Interviewer: What surface does this binder cover?

Designer: A largely helical face of an RsbT co-antagonist protein RsbRD N-terminal domain-containing protein from Desulfonauticus, possibly just one domain of it. Aromatic and aliphatic side chains line that face, with polar and charged ones around them. The structures are computed, and so is every effect on binding, which reflects a prediction model's judgment of the interface and no measurement.

Interviewer: The target sequence is: MKFYSLLKEKKKSILNEWFDDLLSSYPEESAQFFRSNPNQFTNPVGNTFRLNLEKIFDELLCEKCSEKLPEYVDGIVRIRSLQSFAPSMALIFVFSLKKVVWQNLRSEIKKYNLYEEYYTFVNKLDELIGLAFDLYMQCREQIWSQKANYMNSRVHKLLERAGLIKEVGEL

The starting minibinder, 63 residues long, is: GKRKVEVEKIGRFYKIKVEKDGKELPALFPKPKDLEEDDPIFPMFLELNVELLEKPFEELEKQ

Backbone model:
Amino acid sequence: MKFYSLLKEKKKSILNEWFDDLLSSYPEESAQFFRSNPNQFTNPVGNTFRLNLEKIFDELLCEKCSEKLPEYVDGIVRIRSLQSFAPSMALIFVFSLKKVVWQNLRSEIKKYNLYEEYYTFVNKLDELIGLAFDLYMQCREQIWSQKANYMNSRVHKLLERAGLIKEVGEL
Amino acid sequence: GKRKVEVEKIGRFYKIKVEKDGKELPALFPKPKDLEEDDPIFPMFLELNVELLEKPFEELEKQ
């Protein structure tokens, strides 16, 4: 189909812009660090972002997404949820792809009248947003559980030191 | 077997070094906003970043 052939043709440009847009949520120093690639061991987060964005993009080119798509999305979402982003900011990278695709293909979409194909593609992104939200919520649940366990452990130790409870075992 | 993990704060970065089976994988991770080493979620941050370091190391051994 013409639209997906254009996506494949512009893949490198789209992925570079998508990556830069994801990095725009970080302070300049961090963004430049993630953008750099002096070797694969000094920039694992930036490498993970690039690899997973490419894997997600390739899945979106297929008529039927594979069972690996959640894994690729989770690889980005886990990192961002631990970086203290609000849900909207942690997931904004999924929303931004439609803008990046429009900016790269708007002339061809107009020339070849591919508005319906673009709309269908945007609907695939809506489904991806739902998946990313579910994965984000799983990450937040784990974070909240860790905070609750930490608080419970600290309160228990304070009560022991004050003599209000006895040491009954290990936490 | 077991791995050793060392963390050092260097400016706006955490330097995380993973030593496993005599090999060392040091990397710099930009410090997340408002995440300090005494934060209860710091162990989760550390675990994730160690996981990211180990993946490239495992792939090198296969080559």
């Amino acid at each position: 189909m013409k639209f997906y052939s254009l996506l494949k043709e512009k893949k490198k440009s789209i992925l570079n812009e998508w990556f830069d847009d994801l990095l725009s949520s970080y302070p300049e120093e961090s963004a430049q660090f993630f953008r750099s690639n002096p070797n694969q061991f000094t920039n694992p987060v930036g490498n993970t972002f690039r690899l997973n964005l490419e894997k997600i993009f390739d899945e979106l080119l297929c008529e039927k997404c594979s069972e690996k798509l959640p894994e690729y999305v989770d690889g980005i979402v886990r990192i961002r949820s631990l970086q203290s982003f609000a849900p909207s900011m942690a997931l904004i990278f999924v929303f931004s792809l439609k803008k990046v695709v429009w900016q790269n293909l708007r002339s061809e979409i107009k020339k070849y009248n591919l508005y319906e194909e673009y709309y269908t593609f945007v609907n695939k992104l809506d489904e991806l947003i739902g998946l990313a939200f579910d994965l984000y919520m799983q990450c937040r649940e784990q974070i909240w559980s860790q905070k609750a366990n930490y608080m419970n452990s600290r309160v228990h130790k304070l009560l022991e030191r004050a003599g209000l409870i006895k040491e009954v075992g290990e936490l | 077997g077991k791995r050793k993990v060392e963390v050092e704060k260097i400016g706006r970065f955490y330097k995380i070094k993973v030593e496993k089976d005599g090999k060392e994988l040091p990397a710099l991770f930009p410090k997340p906003k408002d995440l300090e080493e005494d934060d209860p979620i710091f162990p989760m941050f550390l675990e994730l970043n160690v996981e990211l370091l180990e993946k490239p190391f495992e792939e090198l051994e296969k080559q």

How do they fit together?

Designer: The binder's third strand lies across target F33, F34, F41, T42, P44 and V45. Its helix runs from target I143 and K147, past L82 and I79, to F41.

Interviewer: The first step mutates the binder with D34N/P56W. What happens?

Designer: Predicted affinity rises, and this becomes the running best. In the helix, P56 touches only target F41, whereas tryptophan reaches target Q40, P44 and N47 and hydrogen-bonds to T48. Loop position 34 has no consistent contact before or after. The large ring with its NH donor is the likelier cause, though the mutations aren't separated.

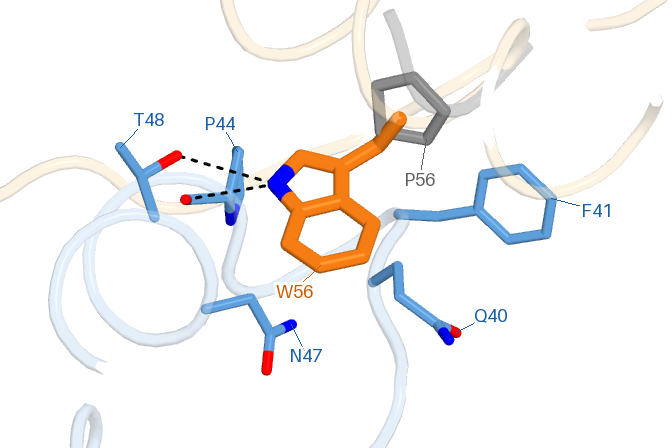
P56W near target Q40, F41, P44, N47 and T48, with the old side chain gray, the new one orange and target residues blue. The close-ups each come from a single predicted structure, whose polar contacts are dashed; the discussion ignores those that don't recur across predictions.

Interviewer: What about F13K/M44E?

Designer: It ranks far worse, and the binder can no longer be placed reliably. In the running best, F13 on the second strand lies against target E29 and F33, while M44 in the helix nestles among target L82, Q142, I143 and Q146. Charging either nonpolar contact could be costly.

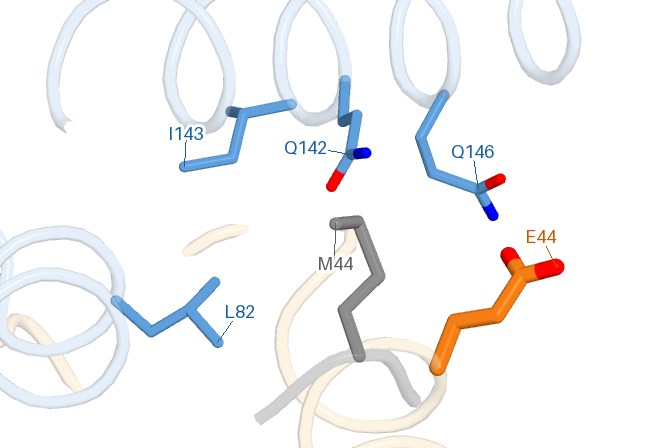
M44E, laid onto the earlier pose, with target L82, Q142, I143 and Q146.

Interviewer: And L48H?

Designer: That is expected to be a stronger binder, so it carries forward. Like leucine, the histidine sits against target R78, I79 and L82. Binder P40 trades its backbone hydrogen bond to target Q146 for contact with K147, and binder E51 loses its salt bridge to target R78. A polar ring may suit this partly charged spot, but the contacts don't clearly explain the gain.

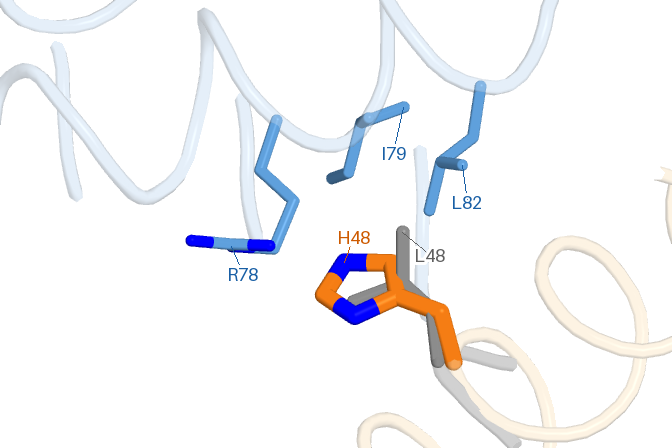
L48H beside target R78, I79 and L82.

Interviewer: How does P30I fare?

Designer: Predicted affinity falls sharply, with no dependable binding arrangement. This third-strand proline fits against target S30, F33 and F34. Proline rings often stack well on aromatics and also restrict the backbone, so isoleucine may lose shape or rigidity despite being hydrophobic.

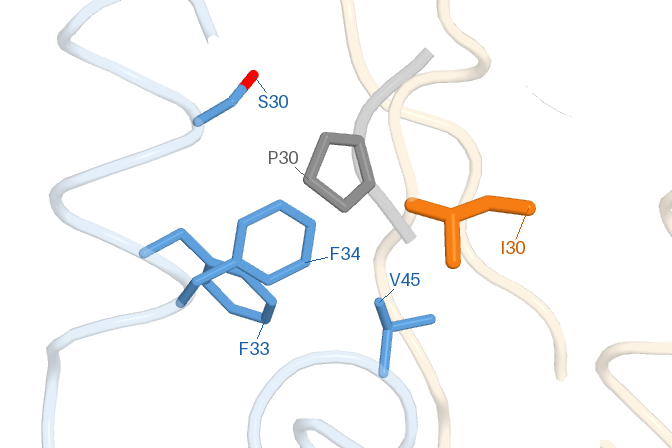
P30I, superimposed on the earlier pose, with target S30, F33, F34 and V45.

Interviewer: Next comes I41L/L52E.

Designer: The pair ranks far worse, and its placement is uncertain. Both positions are in the helix, where I41 meets target I143 and K147, and L52 meets target I79. A carboxylate against isoleucine looks the harsher change, but the altered branching at 41 could matter too.

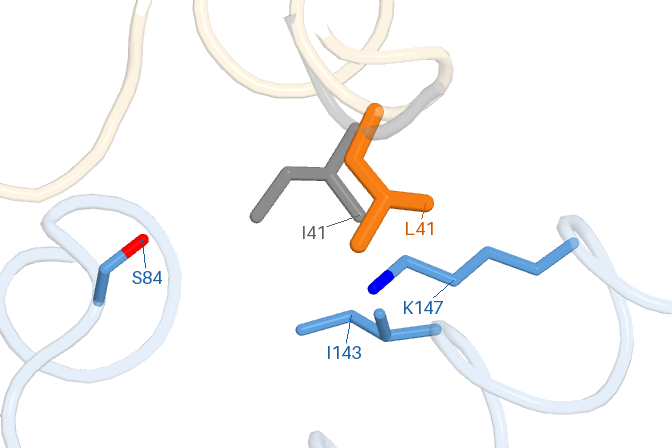
I41L, laid onto the earlier pose, with target S84, I143 and K147.

Interviewer: What does F13I/L52Q do?

Designer: It is expected to be a much weaker binder, again without a trustworthy model of the complex. It removes the aromatic ring beside target E29 and F33 and puts a polar amide where leucine meets target I79. Either loss could be responsible.

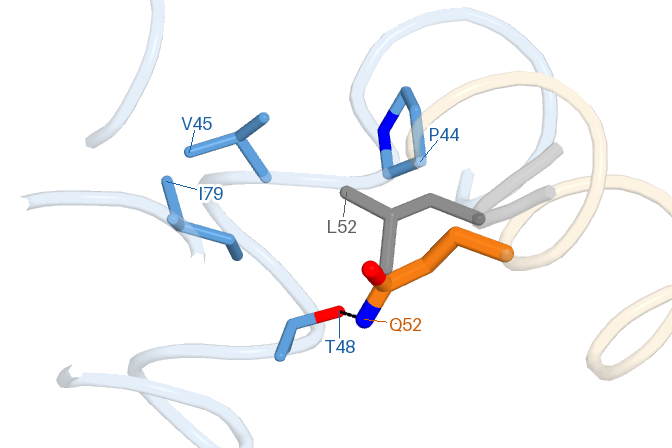
L52Q with target P44, V45, T48 and I79.

Interviewer: And L53A?

Designer: Predicted affinity rises greatly, making this the running best. The helix leucine leans on target F41 and P44, while alanine only grazes P44. Binder L25 gains contact with target T42, and binder F13 loses target E29. My inference is that leucine crowds this spot and trimming it lets the binder settle.

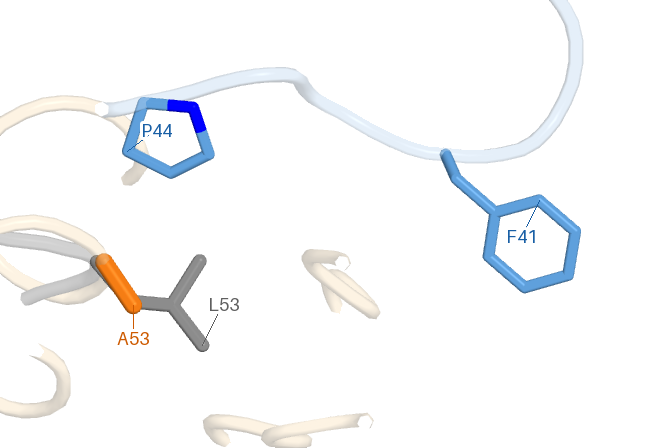
L53A next to target F41 and P44.

Interviewer: Where does P30A/L52F land?

Designer: It ranks far worse, with no convincing placement. Alanine offers target S30, F33 and F34 less surface than proline, and phenylalanine may be too bulky beside target I79. Both replacements tried at 30 remove the proline ring. Charged, polar and aromatic replacements at 52 all accompany large drops, though always alongside another mutation.

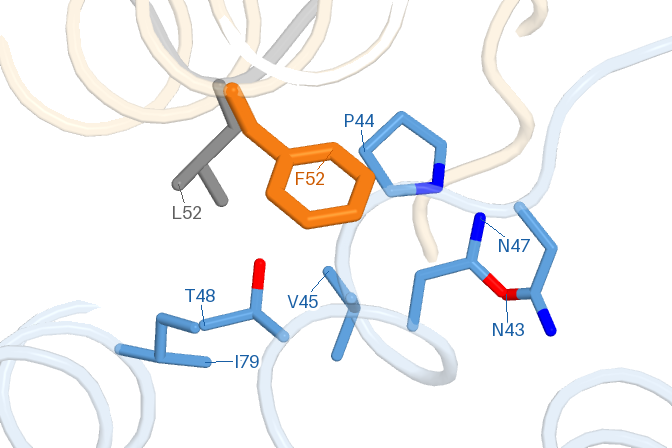
L52F, placed on the earlier pose, with target N43, P44, V45, N47, T48 and I79.

Interviewer: What about N49S?

Designer: Predicted affinity is essentially unchanged, so the running best stays. Neither side chain at this helix position keeps contact with the target, which fits, although binder L25 slips off target T42.

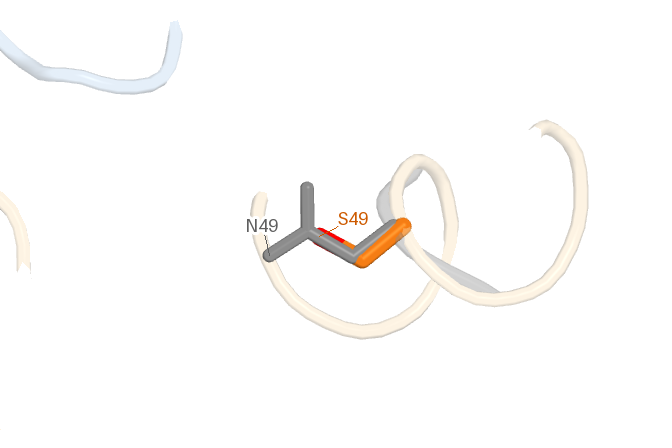
N49S, with no target residue near enough to draw.

Interviewer: Now A27V/I41T.

Designer: Predicted affinity falls steeply. Valine on the third strand still meets target P44, and threonine keeps target I143 and K147 while adding Q146. Binder W56 and F57 gain contacts too, but binder F29 leaves target P44 and V45, and binder L25 leaves target T42. The strand may be dislodged, or threonine may be too polar beside I143.

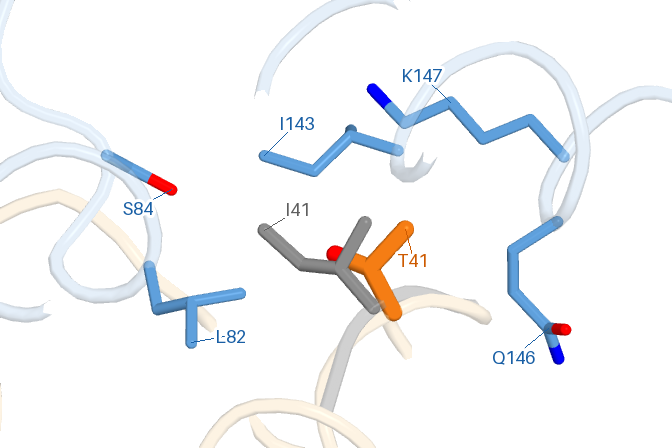
I41T with target L82, S84, I143, Q146 and K147.

Interviewer: How about L28I?

Designer: It ranks worse. This third-strand residue keeps target F33 and its backbone hydrogen bond with target T42, but loses target F41. Binder F13 and W56 pick up contacts, while binder R12, L25 and F29 lose target E29, T42 and P44, respectively. Branching closer to the backbone probably changes how the strand lies.

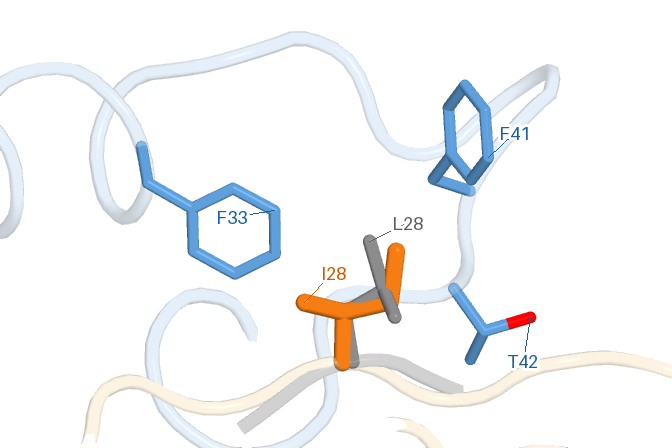
L28I with target F33, F41 and T42.

Interviewer: And D39E/F45L?

Designer: That is expected to be a far weaker binder. In the loop, D39 just brushes target K147, and glutamate holds no lasting contact. In the helix, leucine still meets target L82, as F45 does. Such small contact changes don't explain the drop.

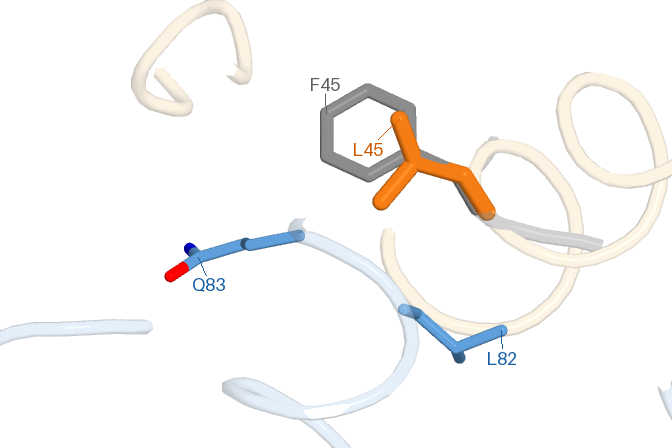
F45L beside target L82 and Q83.

Interviewer: What comes of L25M/A27Y?

Designer: It ranks about level and isn't kept. On the third strand, position 25 shifts from target T42 to F41, and tyrosine at 27 spreads across target F41, T42 and P44, where alanine meets only P44. Wider contact brings no predicted benefit here.

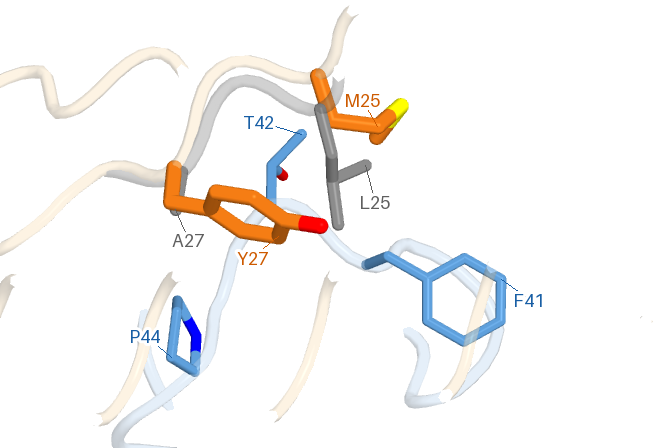
A27Y and L25M with target F41, T42 and P44.

Interviewer: And A27L alone?

Designer: Predicted affinity falls a long way. Leucine gives up target P44 and only skims F41. Binder L52 and A53 move onto P44 and binder F13 regains target E29, but L25 loses target T42, as does the backbone hydrogen bond from binder L28. Size alone can't explain it, since tyrosine is tolerated alongside L25M. Perhaps branched aliphatic side chains unsettle the strand where a flat ring can be accommodated.

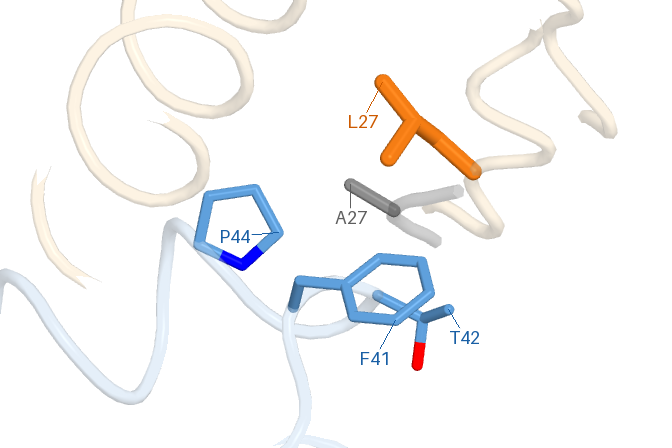
A27L with target F41, T42 and P44.

Interviewer: What does E19T/N49S give?

Designer: It ranks better and becomes the running best. Neither position 19, on the second strand, nor 49 maintains a target contact before or after. N49S alone makes no difference, which points to E19T or the combination. Threonine favors strands and might steady the fold, but the contacts offer no explanation.

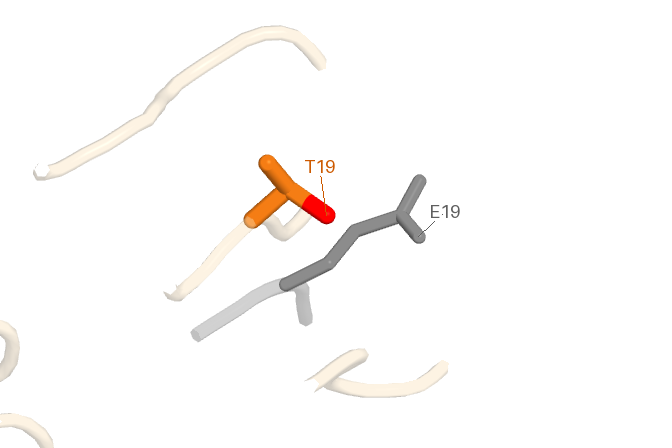
E19T, with no target residue close enough to show.

Interviewer: And P40V/F45L?

Designer: It is expected to be a much weaker binder, and no reliable complex emerges. P40, just before the helix, rests against target K147, and F45 against target L82. Both steps containing F45L drop heavily, which casts suspicion on losing that ring, though losing the proline could also disturb the loop.

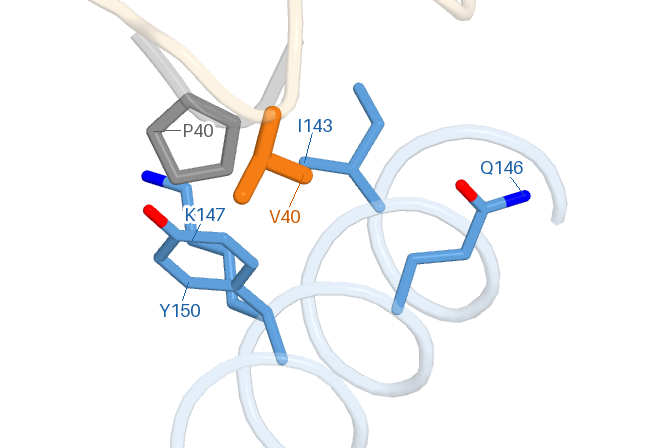
P40V, laid onto the earlier pose, with target I143, Q146, K147 and Y150.

Interviewer: Which design is best overall?

Designer: The one carrying E19T/D34N/L48H/N49S/L53A/P56W. It ranks far better than the start, and its interface is predicted with confidence.

Its sequence is: GKRKVEVEKIGRFYKIKVTKDGKELPALFPKPKNLEEDDPIFPMFLEHSVELAEKWFEELEKQ

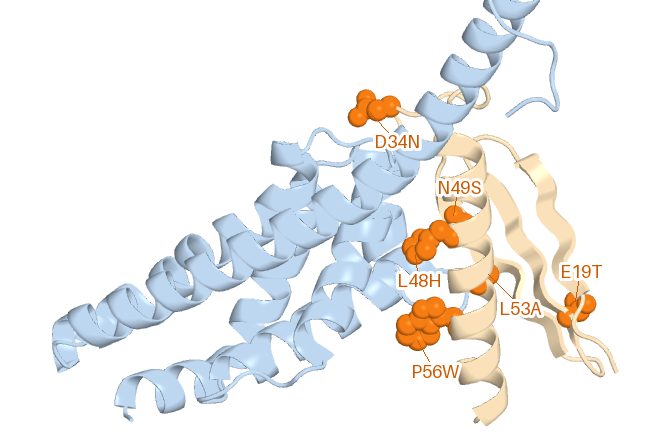
The whole final complex, target pale blue and binder pale orange, with side chains that differ from the start as orange spheres.

Interviewer: So what does this target want from a binder?

Designer: The predictions favor a closely fitted strand, with proline at 30 against target F33 and F34, leucine at 28 with its backbone bonded to target T42, F29 over target P44 and V45, and alanine at 27, though tyrosine is tolerated with M25. Along the helix, they favor histidine at 48 beside target R78, I79 and L82, a small residue at 53, and probably tryptophan at 56, spanning target F41 and P44 and bonding to T48.

On evidence from paired mutations only, they also favor keeping the binder's nonpolar contacts: F13 at target F33, P40 at K147, I41 and M44 at I143, F45 at L82, and L52 at I79. Avoid charged or polar groups at those positions and branched aliphatic residues at 27, and don't assume hydrophobic side chains are interchangeable, since even leucine to isoleucine at 28 lowers predicted affinity.